# Edits to a minibinder against ribosomal protein uS8

The target is small ribosomal subunit protein uS8 from Dictyoglomus thermophilum.

Target sequence: MTVTDPIADMLVRIKNASMRRHPTVDVPYSKMKEKILEILLREGYIARYEVIGEIPQKYIRVYLKYKGKTPVIQDVKRVSKPGRRYYVNKEEIPRVLGGLGIAILSTSKGIMTDKEARLLGVGGELICMVW

Starting binder sequence: DEDDDAEFVRGKVEIFKENREQFLRWLESVLEFQKDERKRRIVRELIELVRRGDYKKFAKVAGSKEGLRAMREIYRELRAQ

Structure prediction before any mutation:
């Protein structure tokens, strides 16, 4: 079955696995997924990730992060979707929970957080929010 | 800053209204690791307000100086490890 929104699929798998306190979750590979996961890693939302296998069975294993039984990722929100893209200029970049969460944007200067996009003075496509 | 505080409270109230059961379970799990009695007292009060559906009082407690500080510290603790 063809997944119509692969980014939403990854985010939902991460959310569901976190809620069930699974140590890992696997998602099919894409470069965009890897770039998003790299942000989640450096922002402290996941413990690590690893790329496993070769095409056509290439996947990413995401190691989820907890404090006790509390998942570090509380929730995720897919914002821009294949059927309905959502763009913001630099003045419209949202704050997530007053800065305690993050937004991830695809900009002309790369995929980055809301804070980074503000510092660089660029807008872009608002991909998702994590908190 | 005050705009960040207002957005935080608005965001938490939205979560309360839209994902109440999931939010309640998350708050309850925070009590399992949190050892600071000041932060525990705030979280217990928020849990009770979520259970009762009292989103107005929830917003007042979460938006208080003490509530904002407690929640900000909790979010930082989660990401620091």
């Amino acid at each position: 079955m063809t997944v119509t929104d692969p980014i939403a699929d990854m985010l939902v798998r991460i959310k569901n696995a976190s809620m069930r306190r699974h140590p890992t979750v696997d998602v099919p590979y894409s470069k965009m997924k890897e770039k998003i996961l790299e942000i989640l890693l450096r922002e402290g939302y996941i413990a690590r990730y690893e790329v496993i296998g070769e095409i056509p069975q290439k996947y990413i294993r995401v190691y989820l992060k907890y404090k006790g039984k509390t998942p570090v990722i509380q929730d995720v929100k897919r914002v821009s979707k294949p059927g309905r893209r959502y763009y913001v200029n630099k003045e419209e970049i949202p704050r997530v929970l007053g800065g305690l969460g993050i937004a991830i944007l695809s900009t002309s200067k790369g995929i980055m957080t809301d804070k980074e996009a503000r510092l660089l003075g660029v807008g872009g496509e608002l991909i998702c929010m994590v908190w | 800053d005050e705009d960040d505080d207002a957005e935080f409270v608005r965001g938490k109230v939205e979560i309360f209204k839209e994902n109440r059961e999931q939010f309640l379970r998350w708050l309850e799990s925070v009590l399992e690791f949190q050892k600071d009695e000041r932060k525990r007292r705030i979280v217990r009060e928020l849990i009770e307000l979520v259970r009762r559906g009292d989103y107005k009082k929830f917003a007042k407690v979460a938006g208080s100086k003490e509530g904002l500080r407690a929640m900000r510290e909790i979010y930082r603790e989660l990401r620091a490890q």

All structures and binding outcomes here are computational predictions, and none has been measured experimentally.

## Helix 5 and the contacts of helices 1 and 2

The binder edit R79N is predicted to diminish binding sharply. In helix 5 of the starting design, R79 forms a salt bridge with target E43, lies against and hydrogen bonds to target Y45, and hydrogen bonds to the target backbone at E43 and L100. Its own backbone bonds to target K65. Asparagine only grazes this site, probably because it lacks both the reach and the charge of arginine.

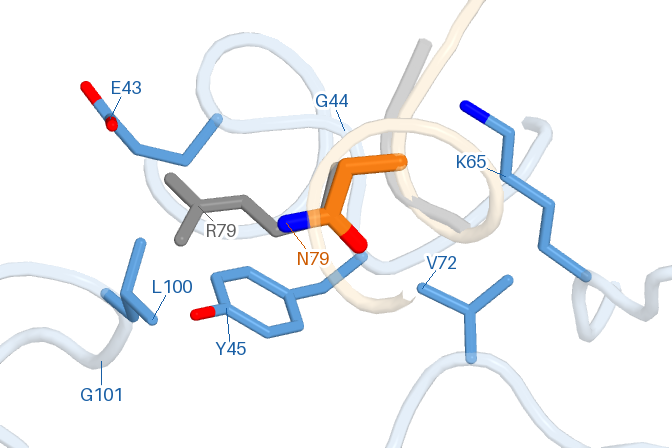
R79N near target E43, Y45, K65 and L100, with the old side chain in gray, the new one in orange and target residues in blue. These views use one predicted model apiece and draw its polar contacts as dashes; the text follows the consensus of the predictions, so the two can differ.

With D4Y, E7S and S29N together, the modelled interface deteriorates severely. In helix 1, D4 originally pairs with target R95, and E7 hydrogen bonds to the target backbone at L97 and G98. In helix 2, S29 bonds to target T70. The mutant cannot be placed reliably on the target, and the effect cannot be assigned to any one of these three polar sites.

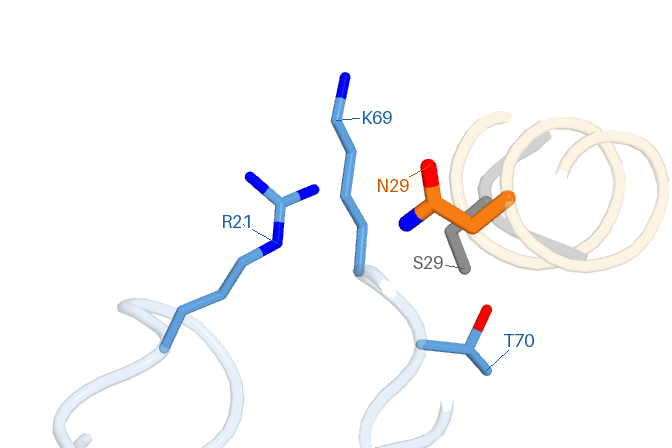
S29N near target R21, K69 and T70.

R79Q is predicted to destabilize the complex, though less than R79N. Glutamine retains the packing and hydrogen bond with target Y45 and the bond to the backbone of target L100, but loses those to target E43 and K65. Comparing the three side chains suggests that length recovers part of the network, while the salt bridge requires a positive charge.

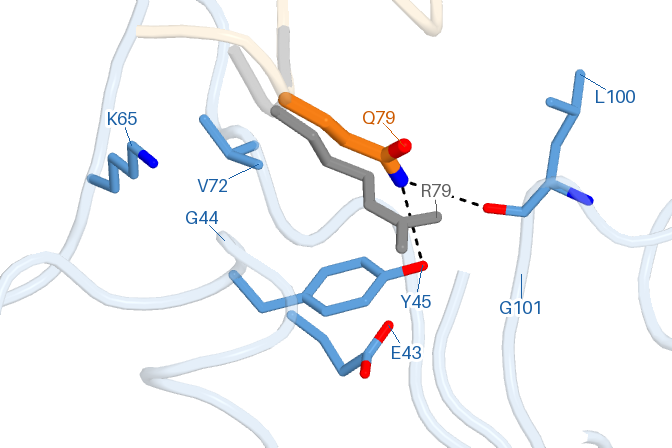
R79Q near target E43, Y45, K65 and L100.

E77M, also in helix 5, is predicted to diminish binding greatly. E77 makes only marginal contact with target K67, and the mutant has no dependable bound arrangement. Lost charge attraction may contribute, but so light a contact does not account for the size of the effect.

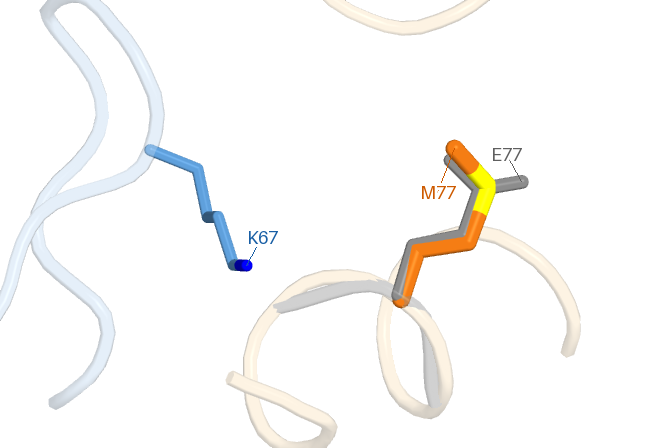
E77M near target K67.

## The target loop around T70 and peripheral sites

The modelled interface improves with F33W. In helix 2, F33 rests against target K67 and T70. Tryptophan keeps both contacts and adds hydrogen bonds to T70 and the K67 backbone. Its ring system carries an NH donor that phenylalanine lacks, which plausibly suits a loop offering both packing surface and polar groups. This mutant becomes the working design.

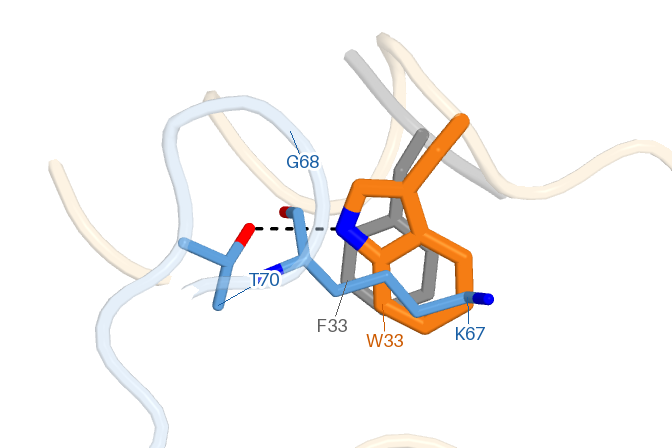
F33W near target K67, G68 and T70.

Combining E7Q, E32L and Y75H leaves predicted binding essentially unchanged. Q7 keeps the hydrogen bonds to the target backbone at L97 and G98 and adds one at R95, while L32 in helix 2 settles against target K69. In helix 5, H75 still meets target L100 but gives up the tyrosine's hydrogen bond to target Q74 and its contact with target L97. Gains and losses may cancel, and the edits are not kept.

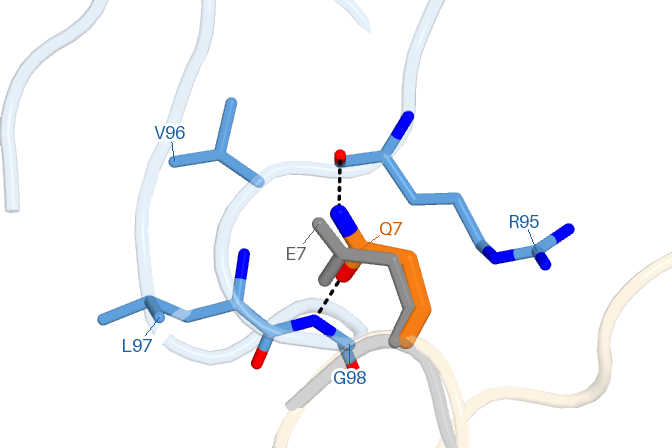
E7Q near target R95, V96, L97 and G98.

E18K has no appreciable effect on the modelled interface. Neither side chain at this helix 1 position holds a lasting contact with the target, which may explain why the charge reversal is tolerated. The working design retains E18.

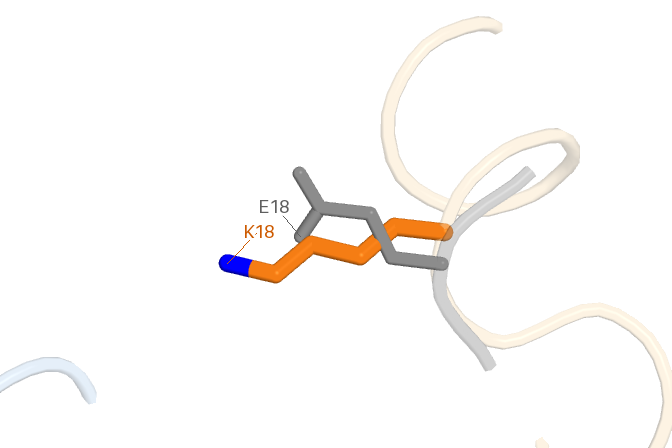
E18K, with no target residue close enough to be drawn.

The mutant carrying R25Q, E32M and L78F is predicted to destabilize the complex substantially. In the working design, R25 of helix 2 brushes target M19 and R21, E32 brushes target K69, and L78 of helix 5 sits against target K67 and T70. The mutant yields no trustworthy placement. Phenylalanine might crowd the space leucine fills, but the other edits could also be responsible.

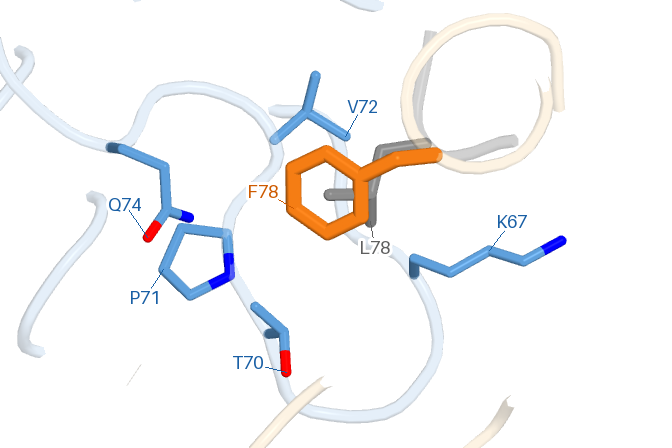
L78F near target K67, T70, P71, V72 and Q74.

Pairing W26F with L78F also makes the modelled interface deteriorate greatly. W26 in helix 2 lies across target T70, P71 and Q74 and hydrogen bonds to the P71 backbone, a bond the phenylalanine ring cannot supply. Again the bound arrangement is uncertain. L78F is common to this mutant and the previous one, which makes it suspect, although it is never tested alone.

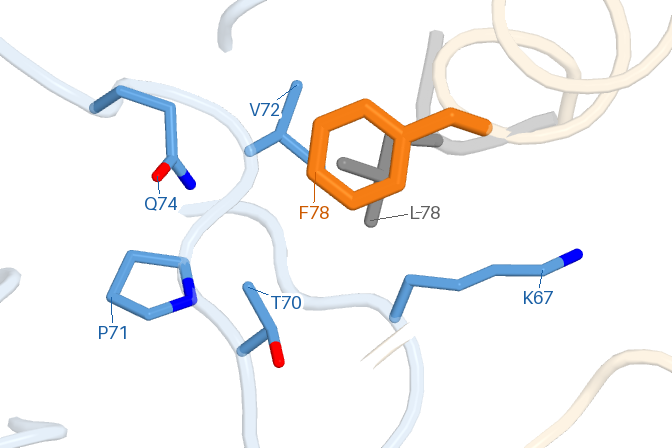
L78F, from the mutant that also carries W26F, near target T70, P71 and V72.

## The L97 and L100 surface and the region around Q74

Together, R44E and R72K are predicted to boost binding. Position 44 in helix 3 stays clear of the target with either residue, and K72 in helix 5 leans on target L100 just as arginine does. These contacts offer no explanation for the gain, and neither edit can be credited separately. Both join F33W in the working design.

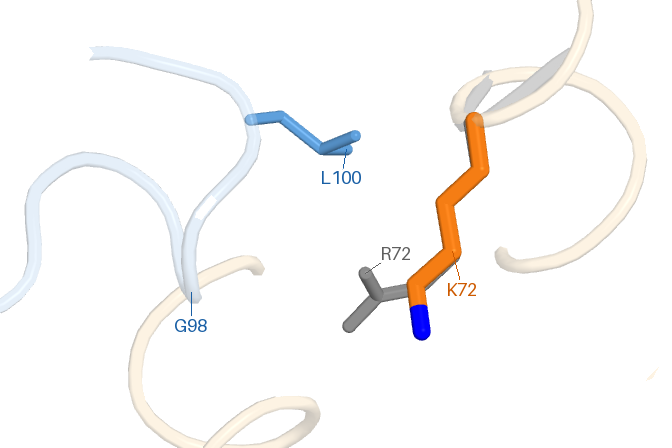
R72K near target G98 and L100.

The modelled interface neither improves nor deteriorates with I15M, K17A and S64T. In helix 1, I15 contacts target W131, and the longer, flexible methionine also reaches target Q74 and L97. Binder positions 17, in the same helix, and 64, in a loop, do not engage the target before or after. The broader contact brings no net benefit in this combination, which is set aside.

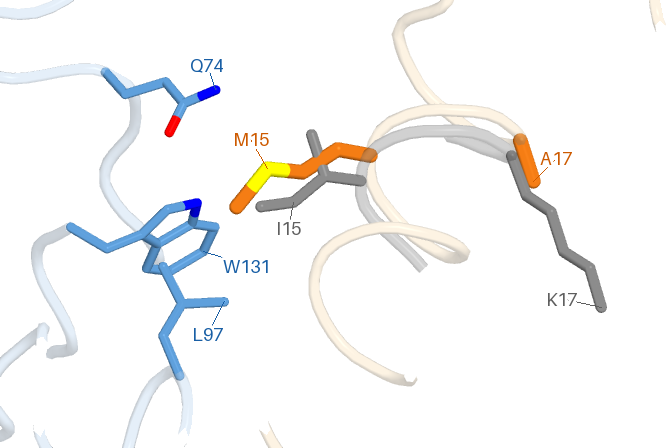
I15M and K17A, shown with target Q74, L97 and W131.

Q22N leaves the predicted stability of the complex about the same. Q22 in helix 2 rests on target M19 and hydrogen bonds to the backbone of target Q74. The shorter asparagine keeps only the M19 contact, suggesting that the hydrogen bond contributes little. The working design is unchanged.

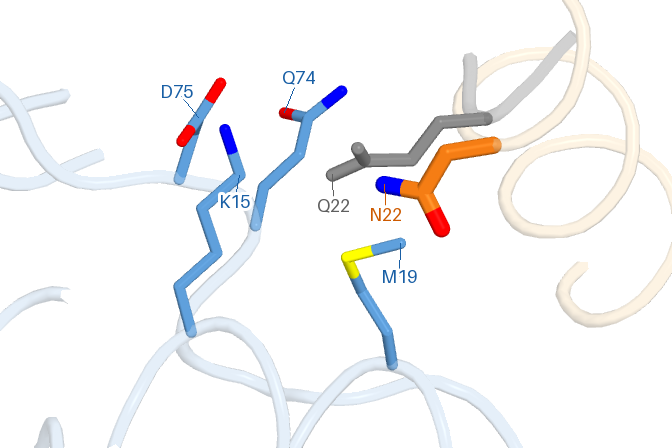
Q22N near target K15, M19, Q74 and D75.

E7F is predicted to diminish binding. By this stage E7 only skims target R95, L97 and G98, and phenylalanine is similarly loose against target R95, V96 and L97. Elsewhere, binder Q22 loses its bond to target Q74, and binder W33 and Y75 lose their packing with target T70 and L97, respectively. The bulky ring may shift the binder without finding useful contacts of its own.

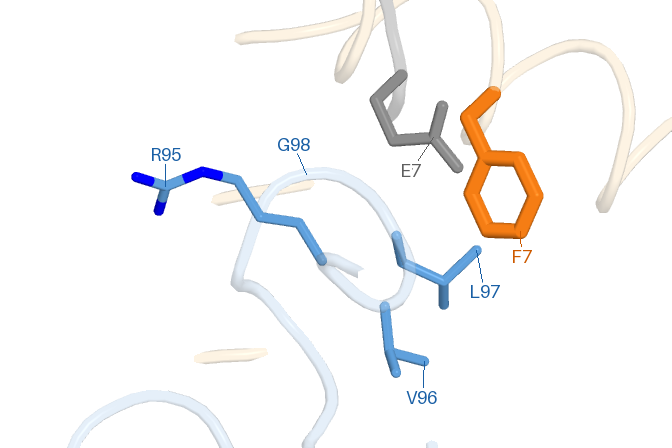
E7F near target R95, V96, L97 and G98.

K12L, E18K and Q22N in combination are predicted to stabilize the complex greatly. The edited residues themselves do little at the interface: L12 in helix 1 grazes target L97, much as lysine does, K18 stays out of contact, and N22 loosens its hold on target M19 and Q74. However, binder Y75 gains packing with target Q74, and binder L78 with target V72, although binder R25 also approaches the like charge of target R21.

Helix 5 may therefore be seated more closely. Since E18K and Q22N are each neutral alone, K12L is a plausible contributor, but it is not isolated and the edits may act jointly. All three enter the working design.

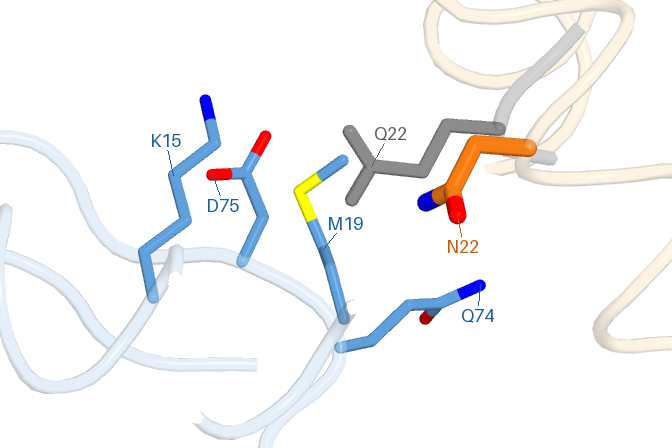
Q22N, from the mutant that also carries K12L and E18K, near target K15, M19, Q74 and D75.

Adding I15M, E37P and Y55P makes little difference to predicted binding. Methionine turns the light contacts of I15 with target Q74 and W131 into firmer packing, again without a net gain. Binder positions 37, in helix 3, and 55, in a loop, remain away from the target as prolines. None of these edits is carried forward.

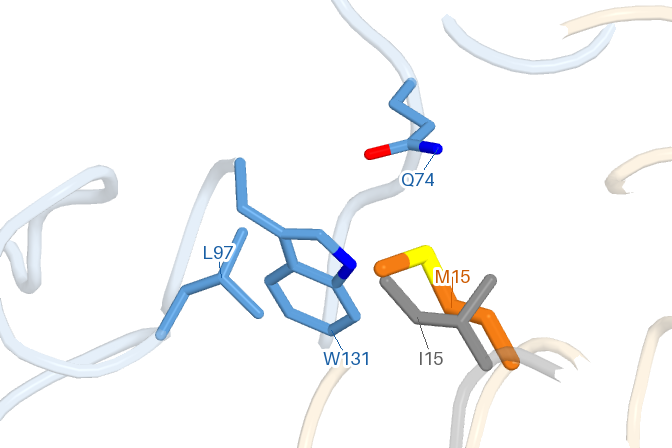
I15M near target Q74, L97 and W131.

## Helices 1 to 3

With F8E, S29A and E32D, the modelled interface deteriorates markedly. F8 in helix 1 covers target L97 and L100, and glutamate puts a charge against these same hydrophobic residues, which is probably costly. A29 keeps its backbone hydrogen bond to target T70 but loses the one made by the serine hydroxyl. D32 gains contact with target K69, while binder D4 and E7 slip away from target G98. The changes at positions 8 and 29 are both credible causes and cannot be separated.

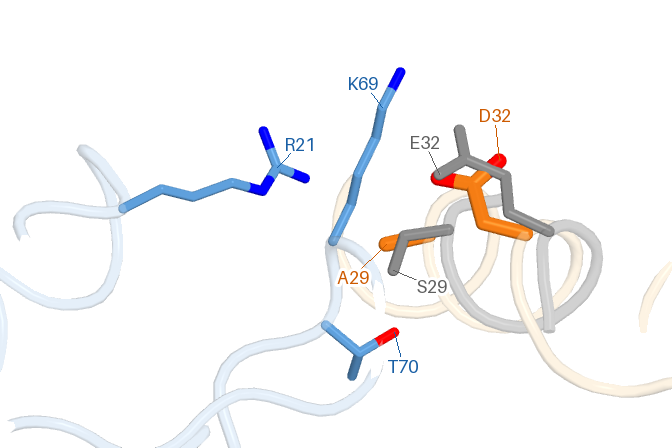
S29A and E32D near target R21, K69 and T70.

R41K is predicted to have a negligible effect on binding. This helix 3 edit preserves the positive charge, and neither side chain makes a persistent contact with the target. R41 stays in the working design.

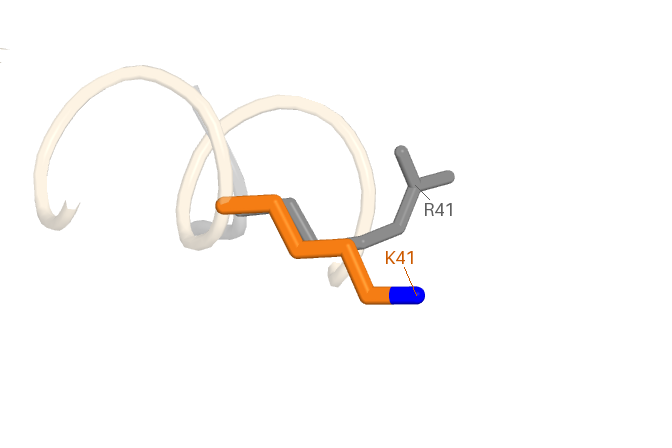
R41K, with no target residue near enough to be shown.

## The resulting design and the target's preferences

The best design carries K12L, E18K, Q22N, F33W, R44E and R72K. It is predicted to bind far better than the starting design, and its interface is modelled with confidence.

Final binder sequence: DEDDDAEFVRGLVEIFKKNRENFLRWLESVLEWQKDERKRRIVEELIELVRRGDYKKFAKVAGSKEGLRAMKEIYRELRAQ

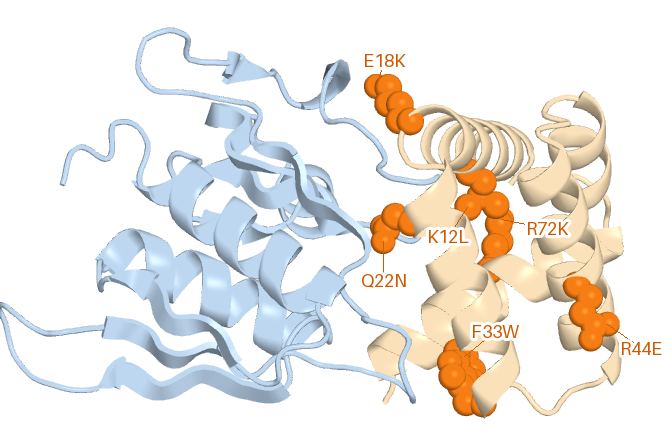
The whole final complex, with the target in pale blue, the binder in pale orange and side chains that differ from the start as orange spheres.

The predictions favor arginine at binder position 79, where a long, positive side chain reaches target E43, Y45 and the L100 backbone. Along the target loop from K67 to V72, they favor tryptophan at binder position 33, combining packing with hydrogen bonding. Evidence from combined edits also supports keeping the binder's W26, the small hydroxyl-bearing S29 and the aliphatic L78 against this loop.

Target L97 and L100 appear to suit nonpolar cover, supplied by the binder's F8, the ring of Y75 and probably the aliphatic stem of K72. At the edge, binder D4 provides an acidic partner for target R95, and position 7 appears to prefer glutamate or glutamine. The predictions also favor retaining R44E with R72K, and K12L with E18K and Q22N, as sets whose benefit is not traced to a single residue.

The models argue against shorter, neutral residues at binder position 79, phenylalanine at 7 and methionine at 77. Less certainly, they disfavor a charge at 8, loss of the hydroxyl at 29 and phenylalanine at 26 or 78.